Mutating a minibinder against a Bacillota thiosulfate sulfurtransferase

Target, possibly a single domain of the enzyme: MKRDLKEVQIIDTREKDEYDGAVKYGEKIGGHIPEAINIPFSTLFNDNGTLKSNSDIETILTEAGITKDKKVVSYCTAGIRSAYMTIVLEMLGYSDSLNYDDSFYSWAASSSSEVIK

Starting binder, 80 residues: QNYSISNWRFLRAFMAEEGELYIRNGKLSSEERRRNRRAALRAYRLAQEGSEESAKEAIRLLKENGFYYLADFFREEFGL

A model of the two together, with the target as the first chain:
Amino acid sequence: MKRDLKEVQIIDTREKDEYDGAVKYGEKIGGHIPEAINIPFSTLFNDNGTLKSNSDIETILTEAGITKDKKVVSYCTAGIRSAYMTIVLEMLGYSDSLNYDDSFYSWAASSSSEVIK
Amino acid sequence: QNYSISNWRFLRAFMAEEGELYIRNGKLSSEERRRNRRAALRAYRLAQEGSEESAKEAIRLLKENGFYYLADFFREEFGL
């Protein structure tokens, strides 16, 4: 049975100030995509720059409300950090992780896009 | 285990591979980047099976996709 009643979960992998509305890269408007949960990519790393353990990252994800039974779509400003987020998600068993490659720069440029702050 | 790969080391190696591809081929399209992530993750998952056979298959898959830096990284990690 291929059909499953899963909601899409959206991760904004930018820093919190950008999520909250700061404009740093020439975006038309600051904020985040509706319903996006902020998990800055930087929080996945230890102070020494290595990637955190699987259990530490899973704790970050679950405390943010991210579950494995729903698809995850990640974005950042230009789709580079979030592409690496999708790799991390897949390595931890979050299957069907997707990257919004055009990310917030493109979202904010569209006249029809809703933005939250 | 000789045939396991640290998630951090795999992520770093993939980032380096993308850099090598950029040098050889120029800017990658979104579709090329998505294809590359999928292929690299397939190799990663083969290595997770933990056998020498699956490790060699992962390396072969990476070479077939032109991921020479990542293939060398796998070979070094596995001692092959």
């Amino acid at each position: 049975m291929k059909r499953d009643l899963k909601e899409v979960q959206i991760i904004d992998t930018r820093e919190k100030d950008e999520y909250d509305g700061a404009v740093k890269y020439g975006e038309k408007i600051g904020g985040h995509i509706p319903e996006a949960i902020n998990i800055p990519f930087s929080t996945l790393f230890n102070d020494n720059g290595t990637l955190k353990s699987n259990s530490d990252i899973e704790t970050i994800l679950t405390e943010a409300g991210i579950t494995k039974d729903k698809k995850v779509v990640s974005y950042c400003t230009a789709g580079i950090r979030s592409a690496y987020m999708t790799i991390v998600l897949e390595m931890l068993g979050y299957s069907d992780s997707l990257n919004y490659d055009d990310s917030f720069y493109s979202w904010a440029a569209s006249s029809s896009s809703e933005v939250i702050k | 285990q000789n045939y396991s790969i640290s998630n951090w080391r795999f992520l770093r190696a993939f980032m380096a591979e993308e850099g090598e591809l950029y040098i050889r081929n120029g800017k990658l399209s979104s579709e090329e980047r998505r294809r590359n992530r999928r292929a690299a993750l397939r190799a990663y998952r083969l290595a997770q099976e933990g056998s020498e056979e699956s490790a060699k298959e992962a390396i072969r898959l990476l070479k077939e996709n032109g991921f020479y830096y990542l293939a060398d990284f796998f070979r070094e990690e596995f001692g092959l």

The site was largely helical. On the target, L51, Y84, I87 and M91 formed a mostly nonpolar surface, with F45, T50 and N54 nearby and the acidic E90 and D101 at its margins. The binder covered it with helix 1, which supplied W8, F10, L11, F14 and M15, and helix 2, which reached the target's acids with R34, R37 and R45.

All structures and outcomes here were computed, so they describe predicted binding and nothing was measured. Each candidate was made from the incumbent, the best design up to that point, and compared with it. Mutations always refer to the binder.

The first candidate combined L11I, R33K and R45E and ranked far worse. L11 had rested against target L51, Y84 and I87, R33 had only grazed target G79, I80 and A83, and R45 had formed a salt bridge with target E90. The mutant could not be placed reliably, so its contacts were unknown. Putting an acid opposite E90 and reshaping a central leucine were both plausible costs.

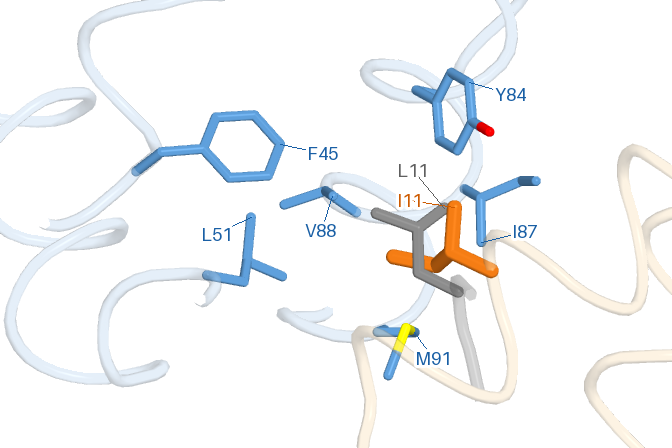
L11I with the old side chain in gray, the new one in orange, and target residues including L51, Y84 and I87 in blue. Each close-up shows one of several predicted models, with close polar atoms joined by dashes; only those that persist from model to model count as bonds in the text.

L11E alone was predicted to weaken binding greatly, and it left the binding mode uncertain. In the original arrangement, glutamate would have sat among target L51, Y84 and I87. A carboxylate is expensive to strip of water, and this nonpolar patch probably offered little in return.

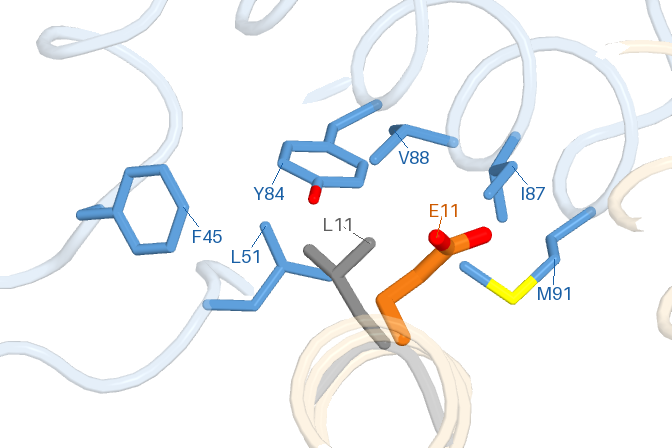
L11E laid onto the earlier design's pose, near target L51, Y84 and I87.

For N7M, F14L and E18F together, the predicted effect was strongly negative. N7 had hydrogen bonded to target N54 and touched target M91, F14 had lain against target Y84 and I87, and E18 had hydrogen bonded to that same tyrosine. The replacements could make neither hydrogen bond, and the ring at 14 was gone. With no dependable model of the complex, these costs could not be separated.

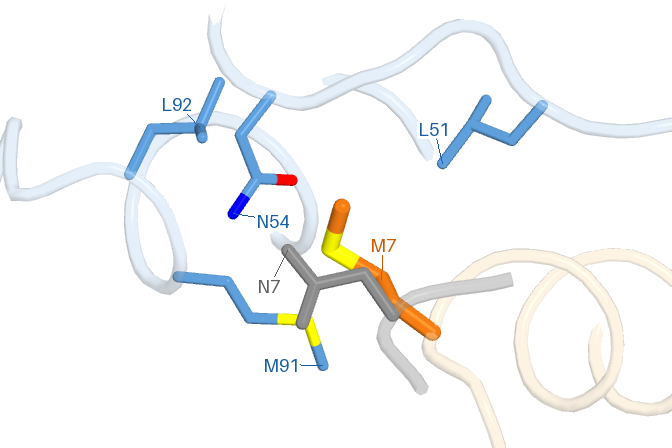
N7M beside target L51, N54, M91 and L92.

A candidate with F14I, E18L and Y44H was expected to hurt badly, and its placement was also unresolved. It changed both F14 and E18, neighbors of target Y84, and put a smaller, more polar ring where Y44 had met target M91. Reduced coverage of the nonpolar surface was a possible cause.

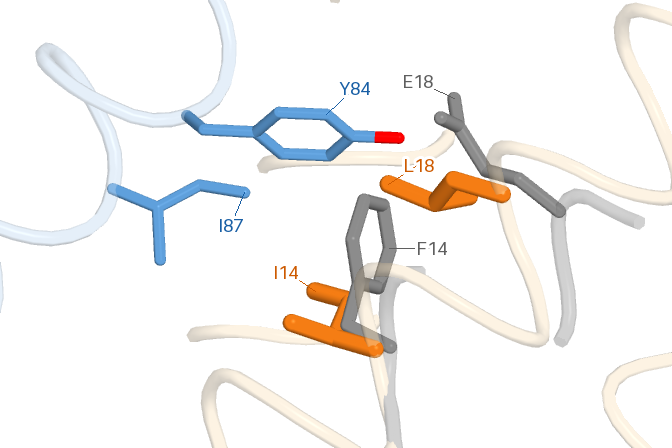
F14I and E18L with target Y84 and I87.

N7K with Y44W ranked worse. Both original residues had touched target M91, and N7 also supplied the hydrogen bond to target N54. A longer, charged side chain and a bulkier ring may have crowded this end of the site, though the predicted complex was too uncertain to show it.

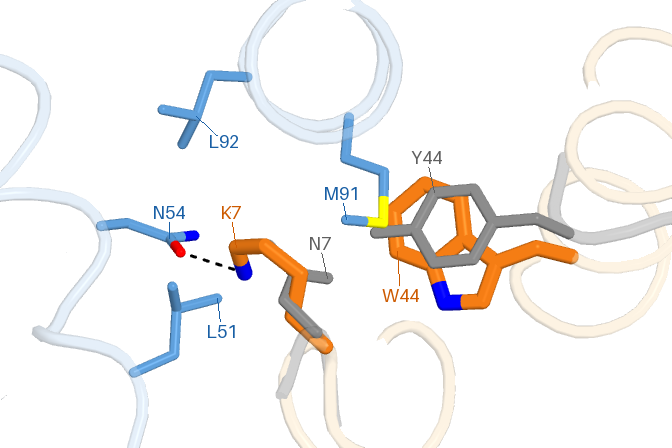
N7K and Y44W near target N54, M91 and L92.

F10T and R33V were predicted to destabilize the complex severely, with no trustworthy docking. F10 had covered target I87 and M91, which a small polar threonine would struggle to do. R33 had made only glancing contact, so F10T seemed the likelier culprit, although valine is also a poor helix former.

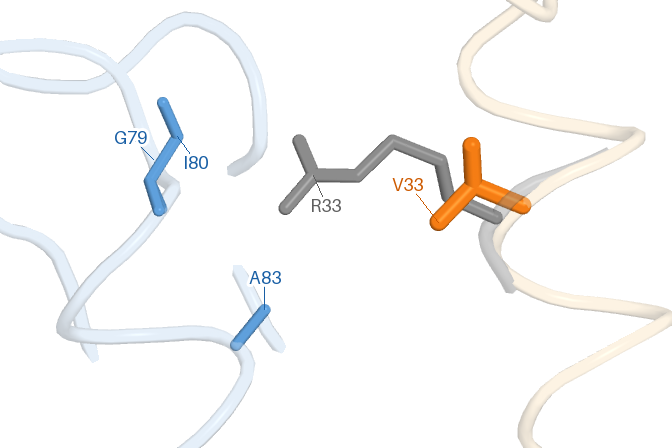
R33V laid onto the earlier design's pose, near target G79, I80 and A83.

L11V on its own ranked far worse and gave no reliable arrangement. Valine kept the hydrophobic character, but it is shorter than leucine and branches next to the backbone. It probably could not reach as well toward target L51, Y84 and I87, suggesting that this position needed the right shape as well as the right chemistry.

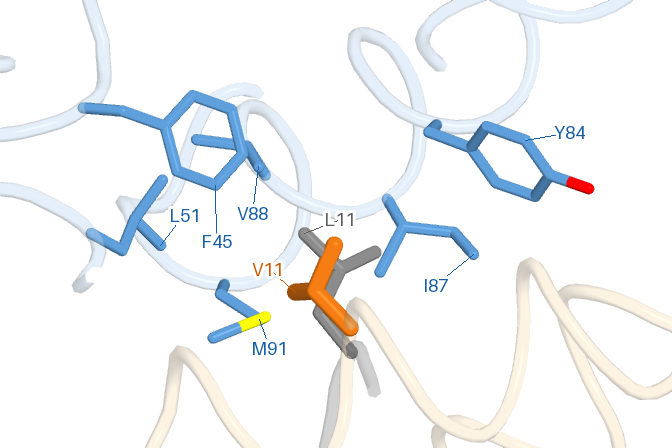
L11V facing target L51, Y84, I87 and their neighbors.

F67L was predicted to strengthen binding, and it became the incumbent. Neither side chain at this loop position made lasting contact with the target. Elsewhere, binder L41 gained contact with target I87. A small adjustment within the binder could have been responsible, but the contacts did not reveal a mechanism.

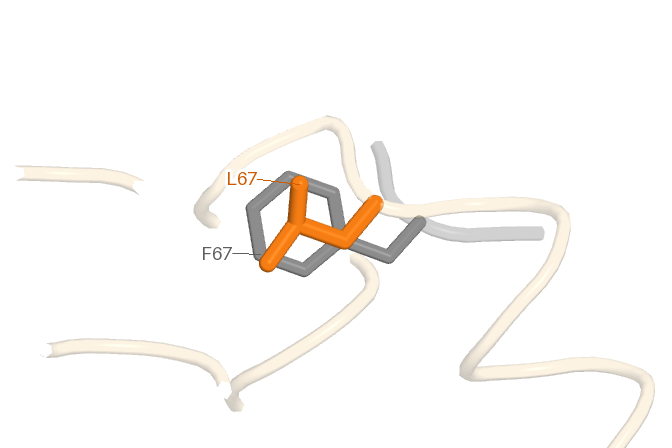
F67L, with no target residue close enough to be drawn.

With F10Y and L11F added to that design, the predicted effect was heavily negative. F10 had met target I87 and M91, while L11 sat among target F45, L51, Y84 and I87. A hydroxyl on one and a rigid ring in place of the other may have overfilled a snug region. The mutant's position was too uncertain to check.

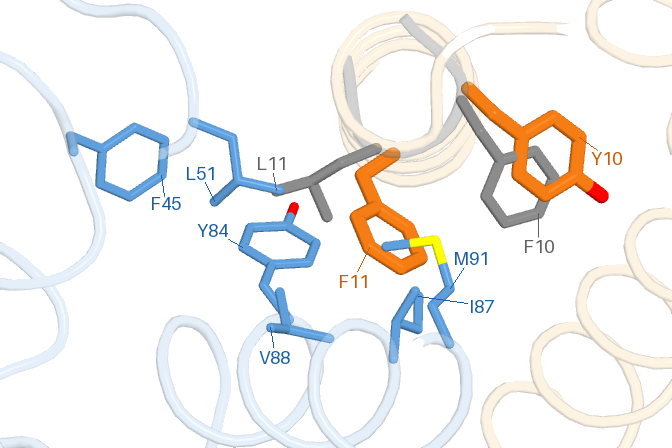
L11F and F10Y laid onto the earlier design's pose, near target L51, Y84, I87 and M91.

The pair F14Y and R37P ranked far below the incumbent and could not be docked with confidence. F14 had adjoined target Y84 and I87. R37 had run along target A83 and I87 and formed a salt bridge with target D101. Proline removes that charge and lacks the backbone NH a helix needs, making it the more obvious suspect.

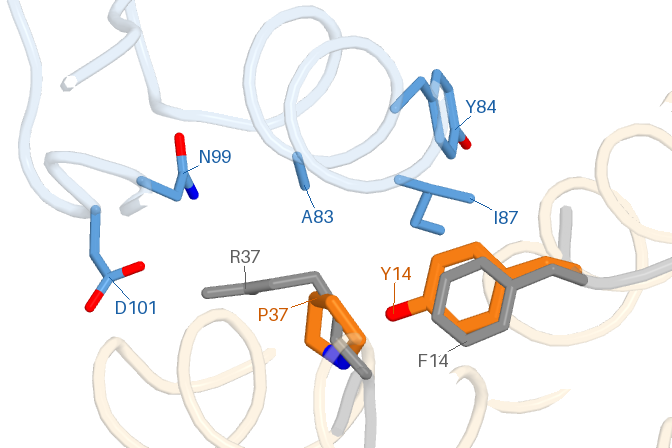
R37P and F14Y with target A83, Y84, I87 and D101.

W8F plus E18M was predicted to weaken binding sharply, again without a credible binding mode. The broad ring of W8 had spanned target F45, T50 and L51, and phenylalanine offered less surface. Methionine also gave up the hydrogen bond from E18 to target Y84. Either change, or both, could have mattered.

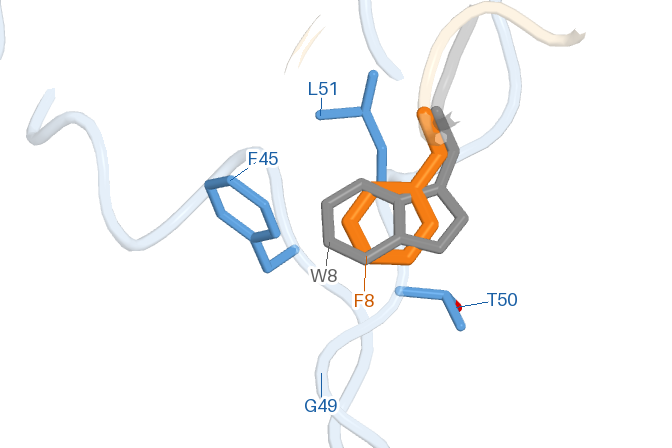
W8F beside target F45, G49, T50 and L51.

R34E and R37K were expected to hurt considerably. Both arginines had formed salt bridges with target D101. E34 made no lasting target contact, while K37 kept target I87 but left A83 and D101, hydrogen bonding to the backbone of target S97 instead. Binder L41 also lost target I87. Leaving the aspartate without these positive partners was a likely reason for the drop.

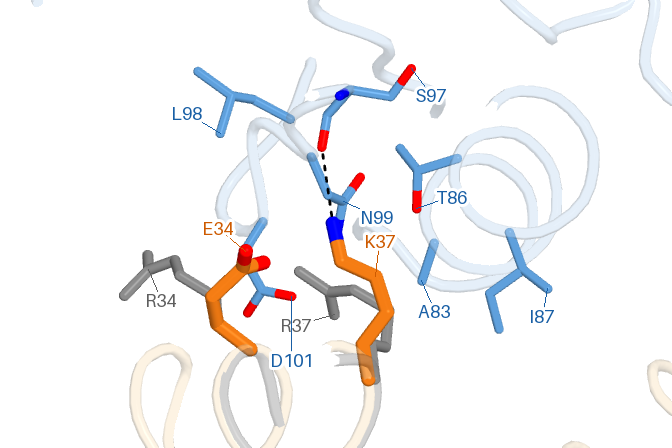
R37K and R34E near target A83, I87, S97 and D101.

F14Y with Y22K ranked better, and both mutations were carried forward. Y14 kept the phenylalanine's contacts with target Y84 and I87, and position 22 had no stable target contact before or after. Binder E18 now nestled against target Y84, and binder R33 against target I80. Neither mutation could be credited alone, but tyrosine was evidently acceptable at 14, which pointed further to proline as the problem in the earlier pairing.

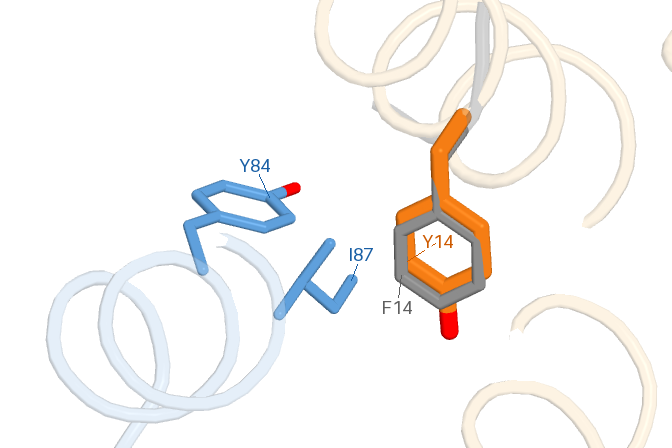
F14Y against target Y84 and I87.

The combination N7R, Y14L and R34I was predicted to destabilize the complex greatly, and no well-defined arrangement emerged. It replaced the asparagine bonded to target N54, the ring lying on target Y84 and I87, and an arginine that by then only brushed target D101. Like the earlier aliphatic substitutions at 14, it fared poorly, though each had come with other mutations.

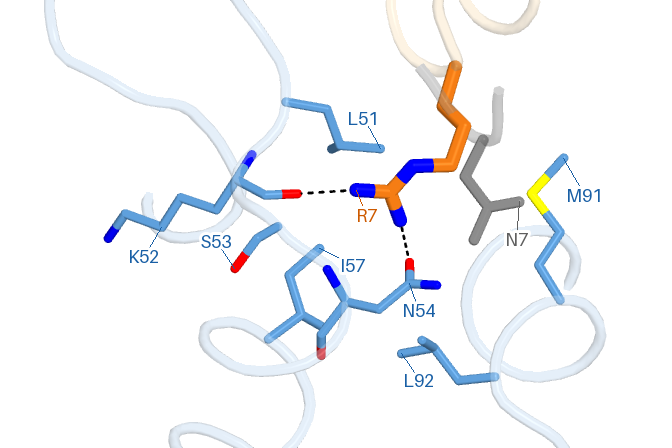
N7R near target L51, K52, N54 and M91.

E18G, E32A and A47V together had a positive predicted effect and gave the new incumbent. Glycine gave up the hydrogen bond and side-chain contact that E18 had made with target Y84, and positions 32 and 47 stayed out of the interface. Binder E20 now lay against target A83 and Y84, despite coming near the like-charged target D101, while binder R33 lost target I80. Glycine may have let the loop settle differently, but its share was not isolated. The hydrogen bond from position 18 was dispensable in this design.

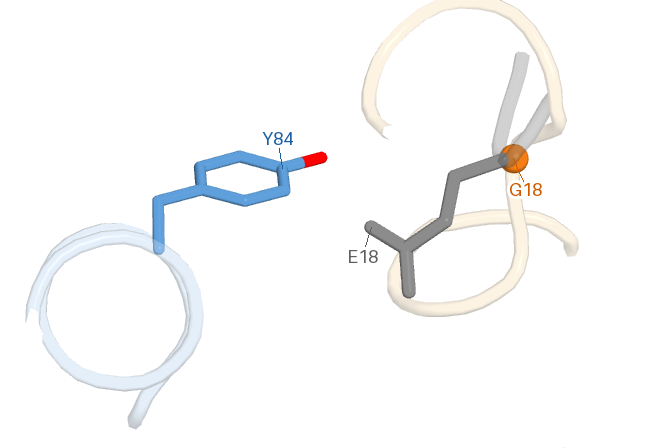
E18G next to target Y84.

The reversions Y14F and G18E ranked worse. F14 still touched target Y84 and I87, and E18 recovered its hydrogen bond and contact with that tyrosine. However, binder E20 lost target A83 and Y84, and binder L11 lost a contact it had acquired with target V88. The restored bond apparently did not pay for the lost packing, so Y14 and G18 were favored as a pair.

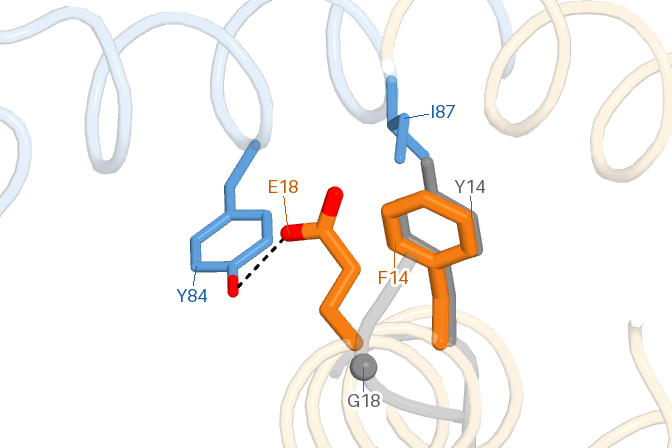
Y14F and G18E with target Y84 and I87.

L11V, now made on this incumbent, was predicted to weaken binding drastically. Leucine was touching target F45, L51, Y84, I87 and V88, and the valine variant once more had no dependable placement. The changes elsewhere had not made the shorter side chain tolerable.

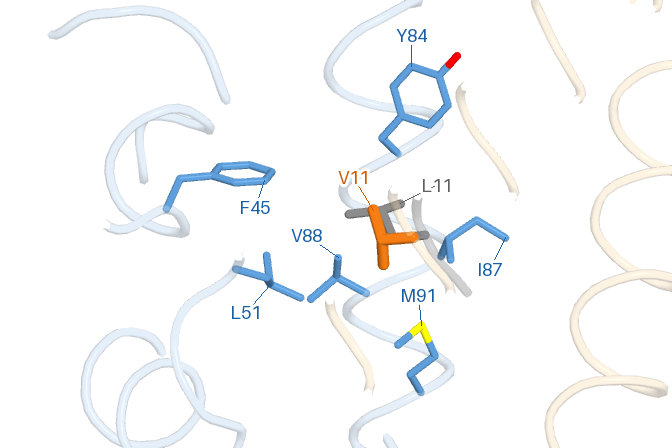
L11V among target F45, L51, Y84, I87 and V88.

R37K with L41F ranked far worse, and the binder shifted on the target. K37 abandoned target A83, I87 and D101 for a salt bridge with target E90 and a hydrogen bond to the target's S97 backbone. F41 kept the leucine's contacts with target I87 and E90 and added M91. Binder N7 gained target L51 and a backbone hydrogen bond to target K52, and binder Y44 bonded to target N54. Meanwhile, binder F10 lost target I87 and binder L11 lost target F45 and L51. The new contacts seemingly could not offset loosening the hydrophobic center and losing the bridge to D101.

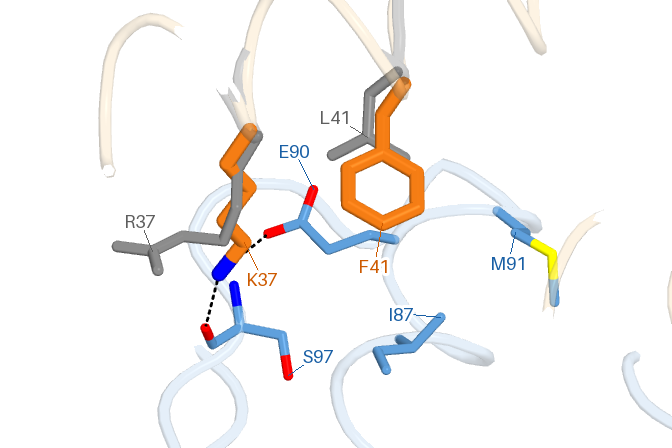
R37K and L41F with target I87, E90, M91 and S97, the old binder laid onto the new pose.

The best design overall carried F14Y, E18G, Y22K, E32A, A47V and F67L. It ranked far better than the start, and its interface was predicted with confidence.

Final binder: QNYSISNWRFLRAYMAEGGELKIRNGKLSSEARRRNRRAALRAYRLVQEGSEESAKEAIRLLKENGLYYLADFFREEFGL

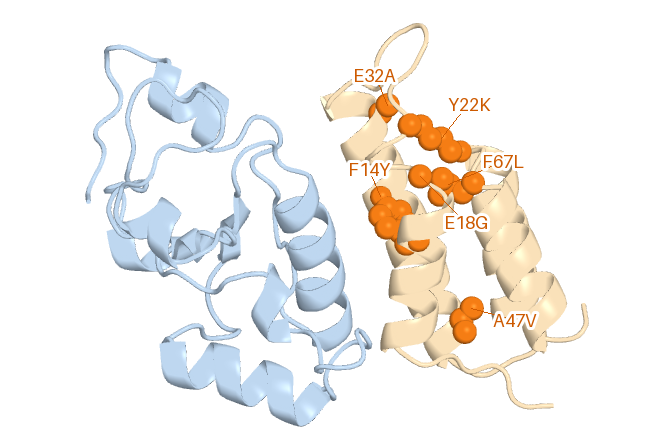
The whole final complex, with the target pale blue, the binder pale orange and side chains that differ from the start as orange spheres.

The predictions favored a closely fitted hydrophobic face on helix 1. The clearest requirement was leucine at binder position 11, set among target F45, L51, Y84, I87 and V88, where both glutamate and valine were very costly on their own. Around it, the best design kept W8 over target F45, T50 and L51, F10 over target I87 and M91, M15 by target F41 and Y84, and an aromatic ring at 14 against target Y84 and I87. Binder N7 supplied a hydrogen bond to target N54, while binder L41 and Y44 covered target I87 and M91, respectively. Support for these choices was less direct, since they were changed only in combinations or, for M15, never.

At the acidic margins, the predictions favored arginines, with binder R33, R34 and R37 bridging to target D101 and binder R45 to target E90. R37 also laid its long chain across target A83 and I87, and neither lysine variant kept its bridge to D101. The changes to avoid appeared to be shrinking or charging position 11, putting acids at 34 or 45, placing proline in helix 2, and gaining peripheral bonds at the expense of central packing. Every improvement included a mutation outside the interface, so the predictions favored preserving the central side chains while varying the loops and supporting positions around them.